# An antibody against an acidic DUF2188 domain

One glutamate, in a loop just ahead of a β-strand, meets side chains from both chains of the starting antibody Fv. It belongs to the target, a DUF2188 domain-containing protein from Microbacteriaceae. All complexes here are modelled, and every effect on binding is judged by computation rather than experiment.

Target: MSENDVTTRSNRGQWENAVEGRPELSASFSSKQEAVDQGRATADELGSEHIVEDAEPTGAVTDED

Starting antibody: VH: QVQLVQSGAEVKKPGSSVKVSCKASGGSYYDPTFSWVRQAPGQGLEWMGWINEYNGKANYAQKFQGRVIITADESSNTAYMELNSLKSEDTAVYYCAKNLVLVSGNTVRVLSAVFGIWGQGTMVTVSS VL: DIVLTQTPLSLPVSLGDQASISCRSSQSLVASNGNTSLHWYLQKPGQSPKLLIYKVSNRFSGVPDRFSGSGSGTDFTLKISRVEAEDLGVYFCSQGVNPSQITFGAGTKLELK

Predicted starting complex, target first:
């Protein structure tokens, strides 16, 4: 687990942003897109990585593990 | 798949301003951030700032604070860098860049400050 | 600001040589998330920089395995096990520990003898 990394994931019909080591920055949204956008903004401010689980990516692929 | 296309070369006089554009096209975006980096002829790379086009928030390198304005138009996926009060030492190629996006199955990871995609560069020449 | 010092600034080689480029930082590059924020770019003549290696040792897609990165803390190395003509150009290290203060090394020019 990497402190300050932001994970966007589904949780009980909602979408949440969880910030590792920073529970006061966690947030939930009814919209996946809103959670993804806000999660990226939070990671930008923290200088950390943004992880989107269950992303179902389409289009651009820059690398693959 | 994502491409960054920048506006054309500019020739400017000292004391004027320049505004360079950078349009992102192709694919889905998980990274709304554009960074700007410049390179004077025969010199190294110098980071100028970044903007998040979703919320319009910009961060600037201290050297450029007060002279650079970075903006974005989310609807057109275009970022702009305006540099004011130009001097001859501002002669450089100006690049835009976006963060590296890694995909593994249904998981996407965006790495801050790792520039995975670069524009073609815009030459700005400042001469009397 | 975190200063990145690259050595050498110019590295003349013959094709097939092993090459080694050093990047030393004025401060630790371990960010608050535990990642080491040290990356390498190659800029070929007349081209934009291209990402080569991120987070010390991870090769970007399409980068040949003759490139390897290593190091920790403040001392980092990029190695090319067998230089090819396509590898010629300027190599830059970079860091982004603080997202408001991204910096680059001055570059190392890999060129033919």
């Amino acid at each position: 687990m990497s402190e300050n990394d932001v994970t966007t994931r589904s949780n009980r019909g909602q979408w949440e942003n969880a910030v590792e080591g920073r529970p006061e920055l966690s947030a939930s949204f009814s919209s996946k897109q809103e959670a993804v956008d806000q999660g990226r903004a939070t990671a930008d401010e923290l200088g950390s990585e943004h992880i989107v689980e269950d992303a179902e990516p389409t289009g651009a692929v820059t690398d693959e593990d | 798949q994502v491409q960054l296309v920048q506006s054309g070369a500019e020739v400017k006089k000292p004391g004027s301003s320049v505004k360079v554009s950078c349009k992102a096209s192709g694919g889905s975006y998980y990274d709304p951030t554009f960074s700007w980096v410049r390179q004077a002829p025969g010199q190294g790379l110098e980071w100028m700032g970044w903007i998040n086009e979703y919320n319009g928030k910009a961060n600037y390198a201290q050297k450029f604070q007060g002279r650079v304005i970075i903006t974005a138009d989310e609807s057109s996926n275009t970022a702009y860098m305006e540099l004011n009060s130009l001097k001859s030492e501002d002669t450089a190629v100006y690049y835009c860049a976006k963060n590296l996006v890694l995909v593994s199955g249904n998981t996407v990871r965006v790495l801050s400050a790792v520039f995975g995609i670069w524009g073609q560069g815009t030459m700005v020449t400042v001469s009397s | 600001d975190i200063v990145l010092t690259q050595t050498p600034l110019s590295l003349p080689v013959s094709l097939g040589d092993q090459a080694s480029i050093s990047c030393r930082s004025s401060q630790s590059l371990v960010a608050s998330n535990g990642n080491t924020s040290l990356h390498w770019y190659l800029q070929k003549p007349g081209q934009s920089p291209k990402l080569l290696i991120y987070k010390v040792s991870n090769r970007f897609s399409g980068v040949p395995d003759r490139f390897s990165g290593s190091g920790s803390g403040t001392d980092f190395t990029l190695k090319i096990s067998r230089v090819e003509a396509e590898d010629l150009g300027v190599y830059f290290c970079s860091q982004g520990v603080n997202p408001s203060q991204i910096t680059f090394g001055a570059g190392t020019k890999l060129e033919l003898k």

Numbering runs sequentially along each chain, not by an antibody convention. That glutamate is target Glu49, which forms salt bridges with heavy Arg109 and light Lys55. Heavy CDR3 pairs its backbone with the target stretch from His50 to Ala55, while heavy CDR1 and CDR2 face the helix bearing target Arg40 and Asp44. The starting antibody is the first lead.

## Heavy CDR3 and its neighbours

What happens with asparagine in place of heavy Val110 and histidine in place of light Lys55?

Prediction: The variant is predicted to bind worse. Asn110 keeps valine's contacts with target Arg40 and His50 and adds a hydrogen bond to Arg40, but heavy Ser112 loses its bonds to target Arg40 and Ser48. Histidine, shorter than lysine and mostly neutral, gives up the salt bridge to target Glu49. Either mutation could be responsible.

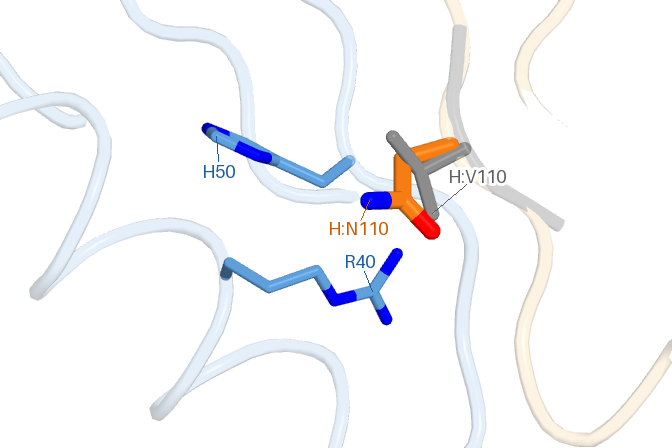
Asparagine in place of heavy Val110 by target Arg40 and His50, with the old side chain gray, the new one orange and target residues blue. Throughout, dashed lines are the polar contacts of just the one model drawn; the description keeps to bonds found in a majority of the models.

How about phenylalanine in place of heavy Leu102 and glycine in place of light Ser61?

Prediction: Predicted binding is about the same. Both original residues rest against target Asp63. The phenyl ring lies against target Asp65 instead, and glycine makes no lasting contact, so these two contacts with Asp63 appear dispensable.

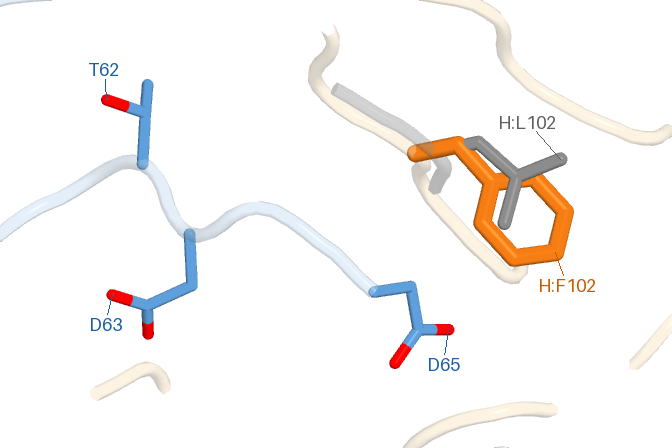
Phenylalanine in place of heavy Leu102, with target Thr62, Asp63 and Asp65.

What follows from methionine in place of heavy Gly105 and aspartate in place of heavy Arg109?

Prediction: This is expected to be a far weaker binder, and no reliable complex emerges. Arg109 lies against target Ile51 and pairs with Glu49, a carboxylate that aspartate would probably repel. Gly105 only grazes target Pro57, but methionine could also strain the loop.

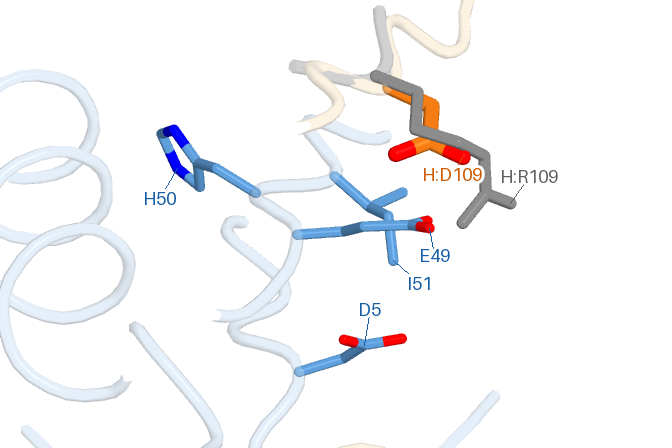
Aspartate in place of heavy Arg109, with target Asp5, Glu49, His50 and Ile51.

What about threonine in place of heavy Ser28 and isoleucine in place of heavy Val108?

Prediction: Expected binding hardly moves. Like valine, Ile108 bonds to the backbone of target Val52 and touches Ala55 and Pro57. Position 28 goes from marginal contact to nothing steady. Heavy Thr33 and Tyr54 gain contacts on the target helix, while heavy Tyr30 loses a hydrogen bond to target Ala55.

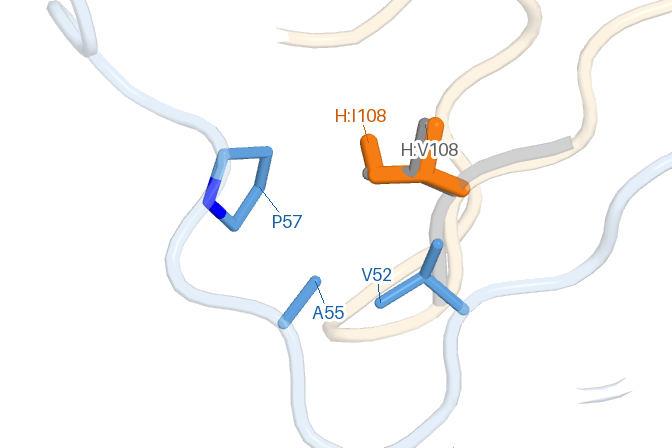
Isoleucine in place of heavy Val108, with target Val52, Ala55 and Pro57.

What does isoleucine in place of heavy Val101 do?

Prediction: The variant is predicted to bind better and becomes the current lead. Valine only brushes target Thr62 and Asp63. Isoleucine, one carbon larger, reaches target Ala60, and its backbone hydrogen-bonds to Thr62 and Asp63. The added bulk may help seat the target's tail against the loop.

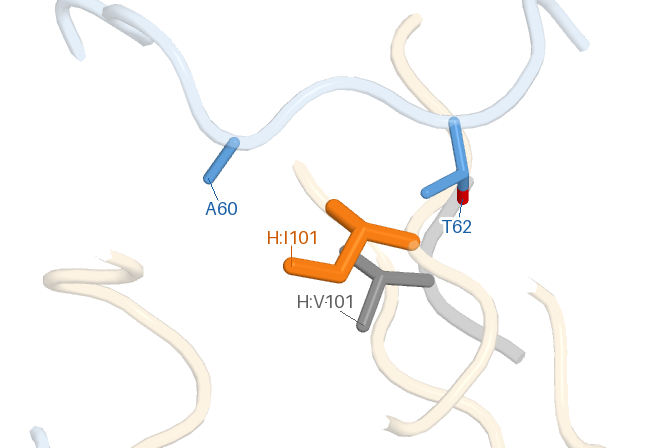
Isoleucine in place of heavy Val101, with target Ala60 and Thr62.

How does the current lead fare with lysine in place of heavy Gly27 and isoleucine in place of heavy Val108?

Prediction: This is a better predicted binder, and both mutations carry forward. Ile108 keeps its backbone bond to target Val52 and now presses against that residue instead of Ala55 and Pro57. Lys27 has no stable partner, where glycine grazed the tail, though its charge may suit so acidic a target. The earlier variant with Ile108 showed no gain, so the credit is uncertain.

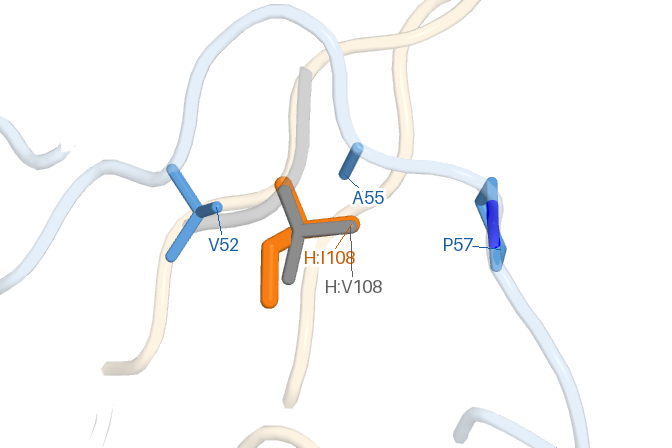
Isoleucine in place of heavy Val108, with target Val52, Ala55 and Pro57.

## Around target Asp44 and Glu49

What is the effect of arginine in place of light Pro99?

Prediction: The variant is predicted to bind about as well as the current lead, which stays. Arginine retains proline's contacts with target Asp44 and Gly47, adding a salt bridge to Asp44 and hydrogen bonds to the Gly47 and Ser48 backbone. The cost of desolvating and ordering a flexible, charged side chain may offset those bonds.

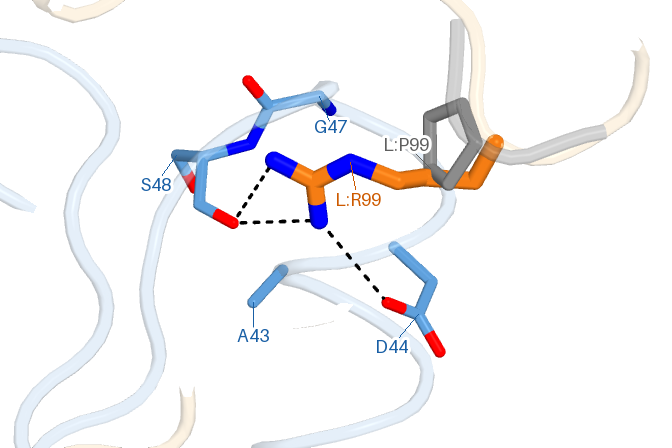
Arginine in place of light Pro99, with target Ala43, Asp44, Gly47 and Ser48.

What comes of valine in place of heavy Ile108 and aspartate in place of light Asn35?

Prediction: A weaker binder is expected. Valine keeps the backbone bond but shifts its side-chain contact from target Val52 to Ala55. Asn35 hydrogen-bonds to target Glu49, whereas aspartate sets a negative charge beside it, and heavy Arg109 also loses some contact with Glu49. Repulsion is plausible, though valine may contribute.

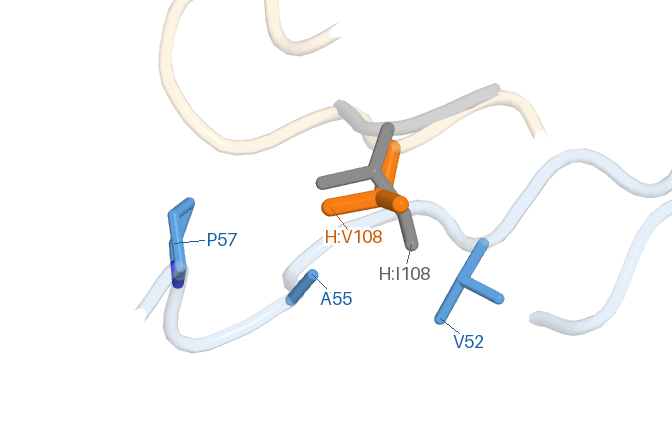
Valine in place of heavy Ile108, with target Val52, Ala55 and Pro57.

What about aspartate in place of heavy Leu102 and glycine in place of heavy Arg109?

Prediction: The variant is predicted to bind far worse, with no dependable bound arrangement. In the current lead, Arg109 bridges target Asp5 and Glu49 and covers Ile51, none of which glycine can do. Aspartate would bring like charge to target Asp63 and Asp65, where leucine rests. Both variants lacking Arg109 fare very poorly, which implicates it without isolating it.

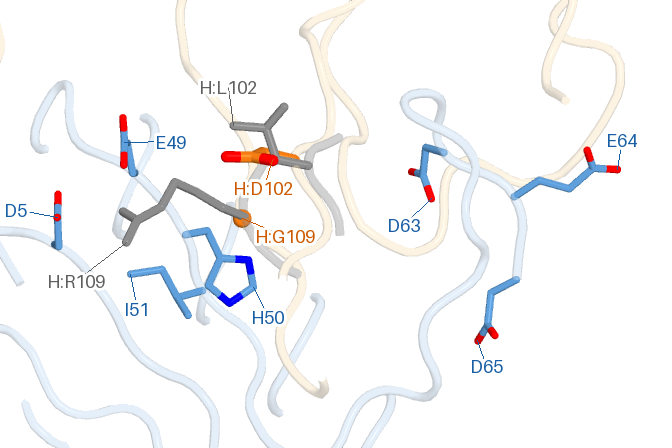
Glycine in place of heavy Arg109 and aspartate in place of heavy Leu102, with target Asp5, Glu49, His50, Ile51, Asp63, Glu64 and Asp65.

## Along the target's tail

What happens with histidine in place of heavy Ile101?

Prediction: This single mutation gives a far poorer predicted binder. The backbone bond to target Asp63 survives, so local contacts explain little. Farther away, heavy Ile108 loses its side-chain contact with target Val52, heavy Ser112 loses a bond to target Asp44, and heavy Glu74 nears target Asp37. The polar ring may shift how the loop sits.

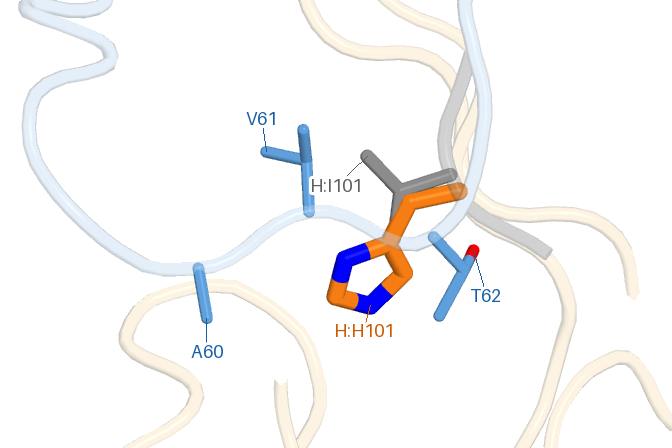
Histidine in place of heavy Ile101, with target Ala60, Val61 and Thr62.

And phenylalanine in place of heavy Ile101, with alanine in place of light Ser61?

Prediction: A much weaker binder is expected. Phe101 touches target Val61 and Thr62, but both mutated positions lose their hydrogen bonds to target Asp63. Heavy Ile108 again loses its fit against target Val52. Since glycine at light 61 was tolerated earlier, the ring is the likelier cause.

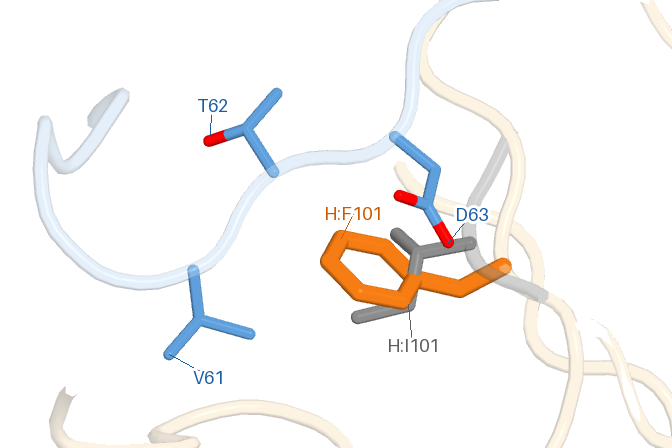
Phenylalanine in place of heavy Ile101, with target Val61, Thr62 and Asp63.

What follows from valine in place of heavy Ile101 and leucine in place of light Phe60?

Prediction: Predicted binding is essentially level, and the current lead stays. Valine keeps the backbone bond to target Asp63, adds one to Thr62 and touches Val61. Leu60 settles against Asp63, which phenylalanine only skimmed. That may offset the loss of isoleucine, or valine may simply suffice in this background.

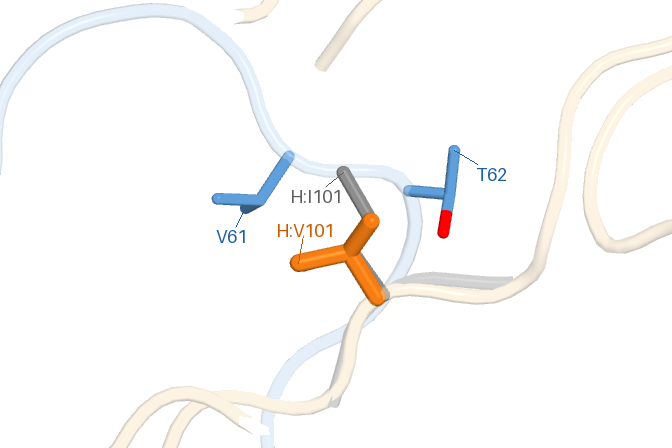
Valine in place of heavy Ile101, with target Val61 and Thr62.

## The CDR3 turn and the flanking loops

What results from glycine in place of heavy Asn106 and asparagine in place of light Ser32?

Prediction: The variant is predicted to bind worse. Gly106 preserves the backbone bonds to target Asp54 and Ala55 but has no side chain to lay against Asp54. Light Asn32 loses serine's hydrogen bonds to target Asn4 and Leu46. Either loss could matter, as could a more flexible turn.

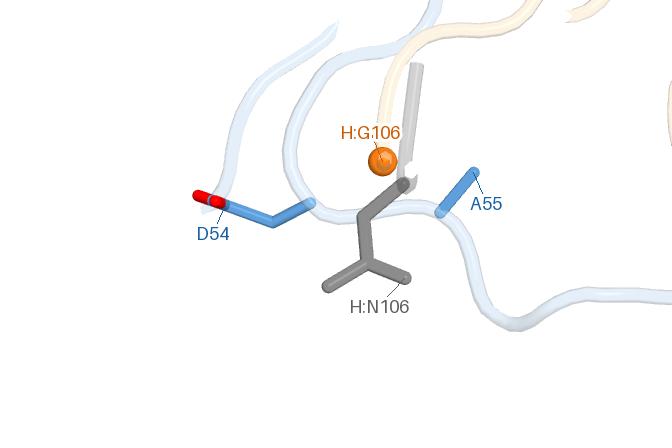
Glycine in place of heavy Asn106, with target Asp54 and Ala55.

How about valine in place of heavy Leu102 and aspartate in place of heavy Asn106?

Prediction: This is a poorer predicted binder. Asp106 keeps asparagine's backbone bonds but puts its carboxylate near target Asp54, a likely source of repulsion. The shorter Val102 scarcely reaches target Asp63 and Asp65, and light Ser32 loses its bonds to target Asn4 and Leu46.

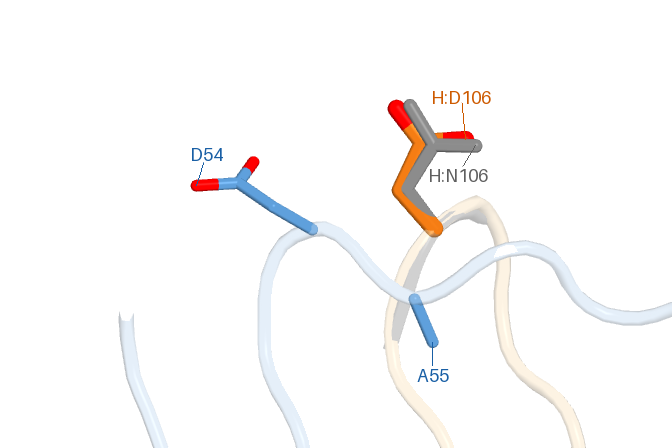
Aspartate in place of heavy Asn106, with target Asp54 and Ala55.

What happens with serine in place of heavy Pro32 and valine in place of heavy Leu102?

Prediction: The variant is expected to be a stronger binder and becomes the current lead. Ser32 only grazes target Arg40, as proline did Asp37, and Val102 gives up leucine's contacts with the tail. Nearby, heavy Thr33 gains a hydrogen bond to target Asp44 and heavy Asn52 meets target Ala41, although some CDR3 contacts are lost. Removing proline may let CDR1 settle against the helix, but neither mutation is tested alone. The result also points toward Asp106 as the previous variant's liability.

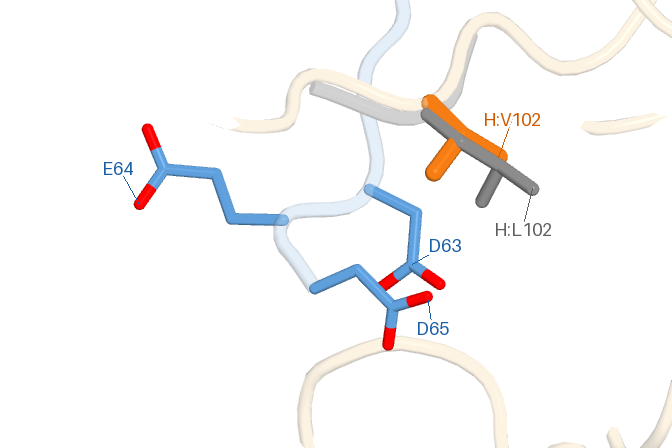
Valine in place of heavy Leu102, with target Asp63, Glu64 and Asp65.

## What this target wants

The best design carries heavy Lys27, Ser32, Ile101, Val102 and Ile108, with the light chain unchanged. It is predicted to bind far better than the start, through a confidently modelled interface.

Final antibody: VH: QVQLVQSGAEVKKPGSSVKVSCKASGKSYYDSTFSWVRQAPGQGLEWMGWINEYNGKANYAQKFQGRVIITADESSNTAYMELNSLKSEDTAVYYCAKNLIVVSGNTIRVLSAVFGIWGQGTMVTVSS VL: DIVLTQTPLSLPVSLGDQASISCRSSQSLVASNGNTSLHWYLQKPGQSPKLLIYKVSNRFSGVPDRFSGSGSGTDFTLKISRVEAEDLGVYFCSQGVNPSQITFGAGTKLELK

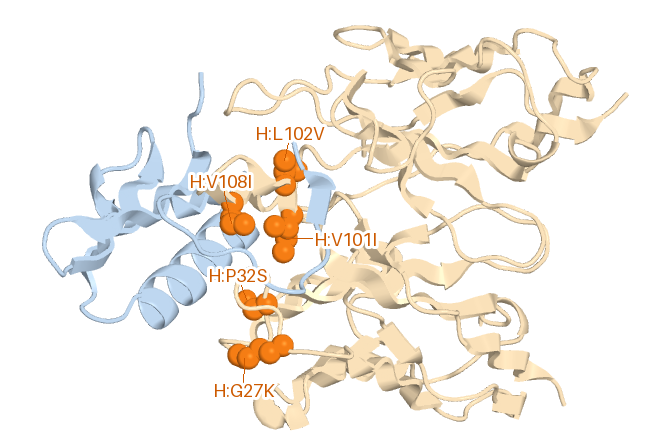
The final complex, with the target pale blue, the antibody pale orange and side chains that differ from the start as orange spheres.

The predictions favor a heavy CDR3 that pairs its backbone with target His50, Val52, Asp54 and Ala55, using valine at 110, isoleucine at 108 and neutral asparagine at 106. Around target Glu49 they favor positive charges and a hydrogen-bond donor: heavy Arg109, light Lys55 and light Asn35. Heavy 101 appears to need a branched aliphatic side chain, with isoleucine best supported, while heavy 102 tolerates several hydrophobic ones.

In the models, heavy Thr33, Trp50, Asn52, Tyr54 and Lys57 hold the target helix, and light Ser32 and Asn33 hold its N-terminus, though most of these go untested. The predictions argue against rings at heavy 101, against removing heavy Arg109, and against placing carboxylates beside target Glu49, Asp54 or the acidic tail.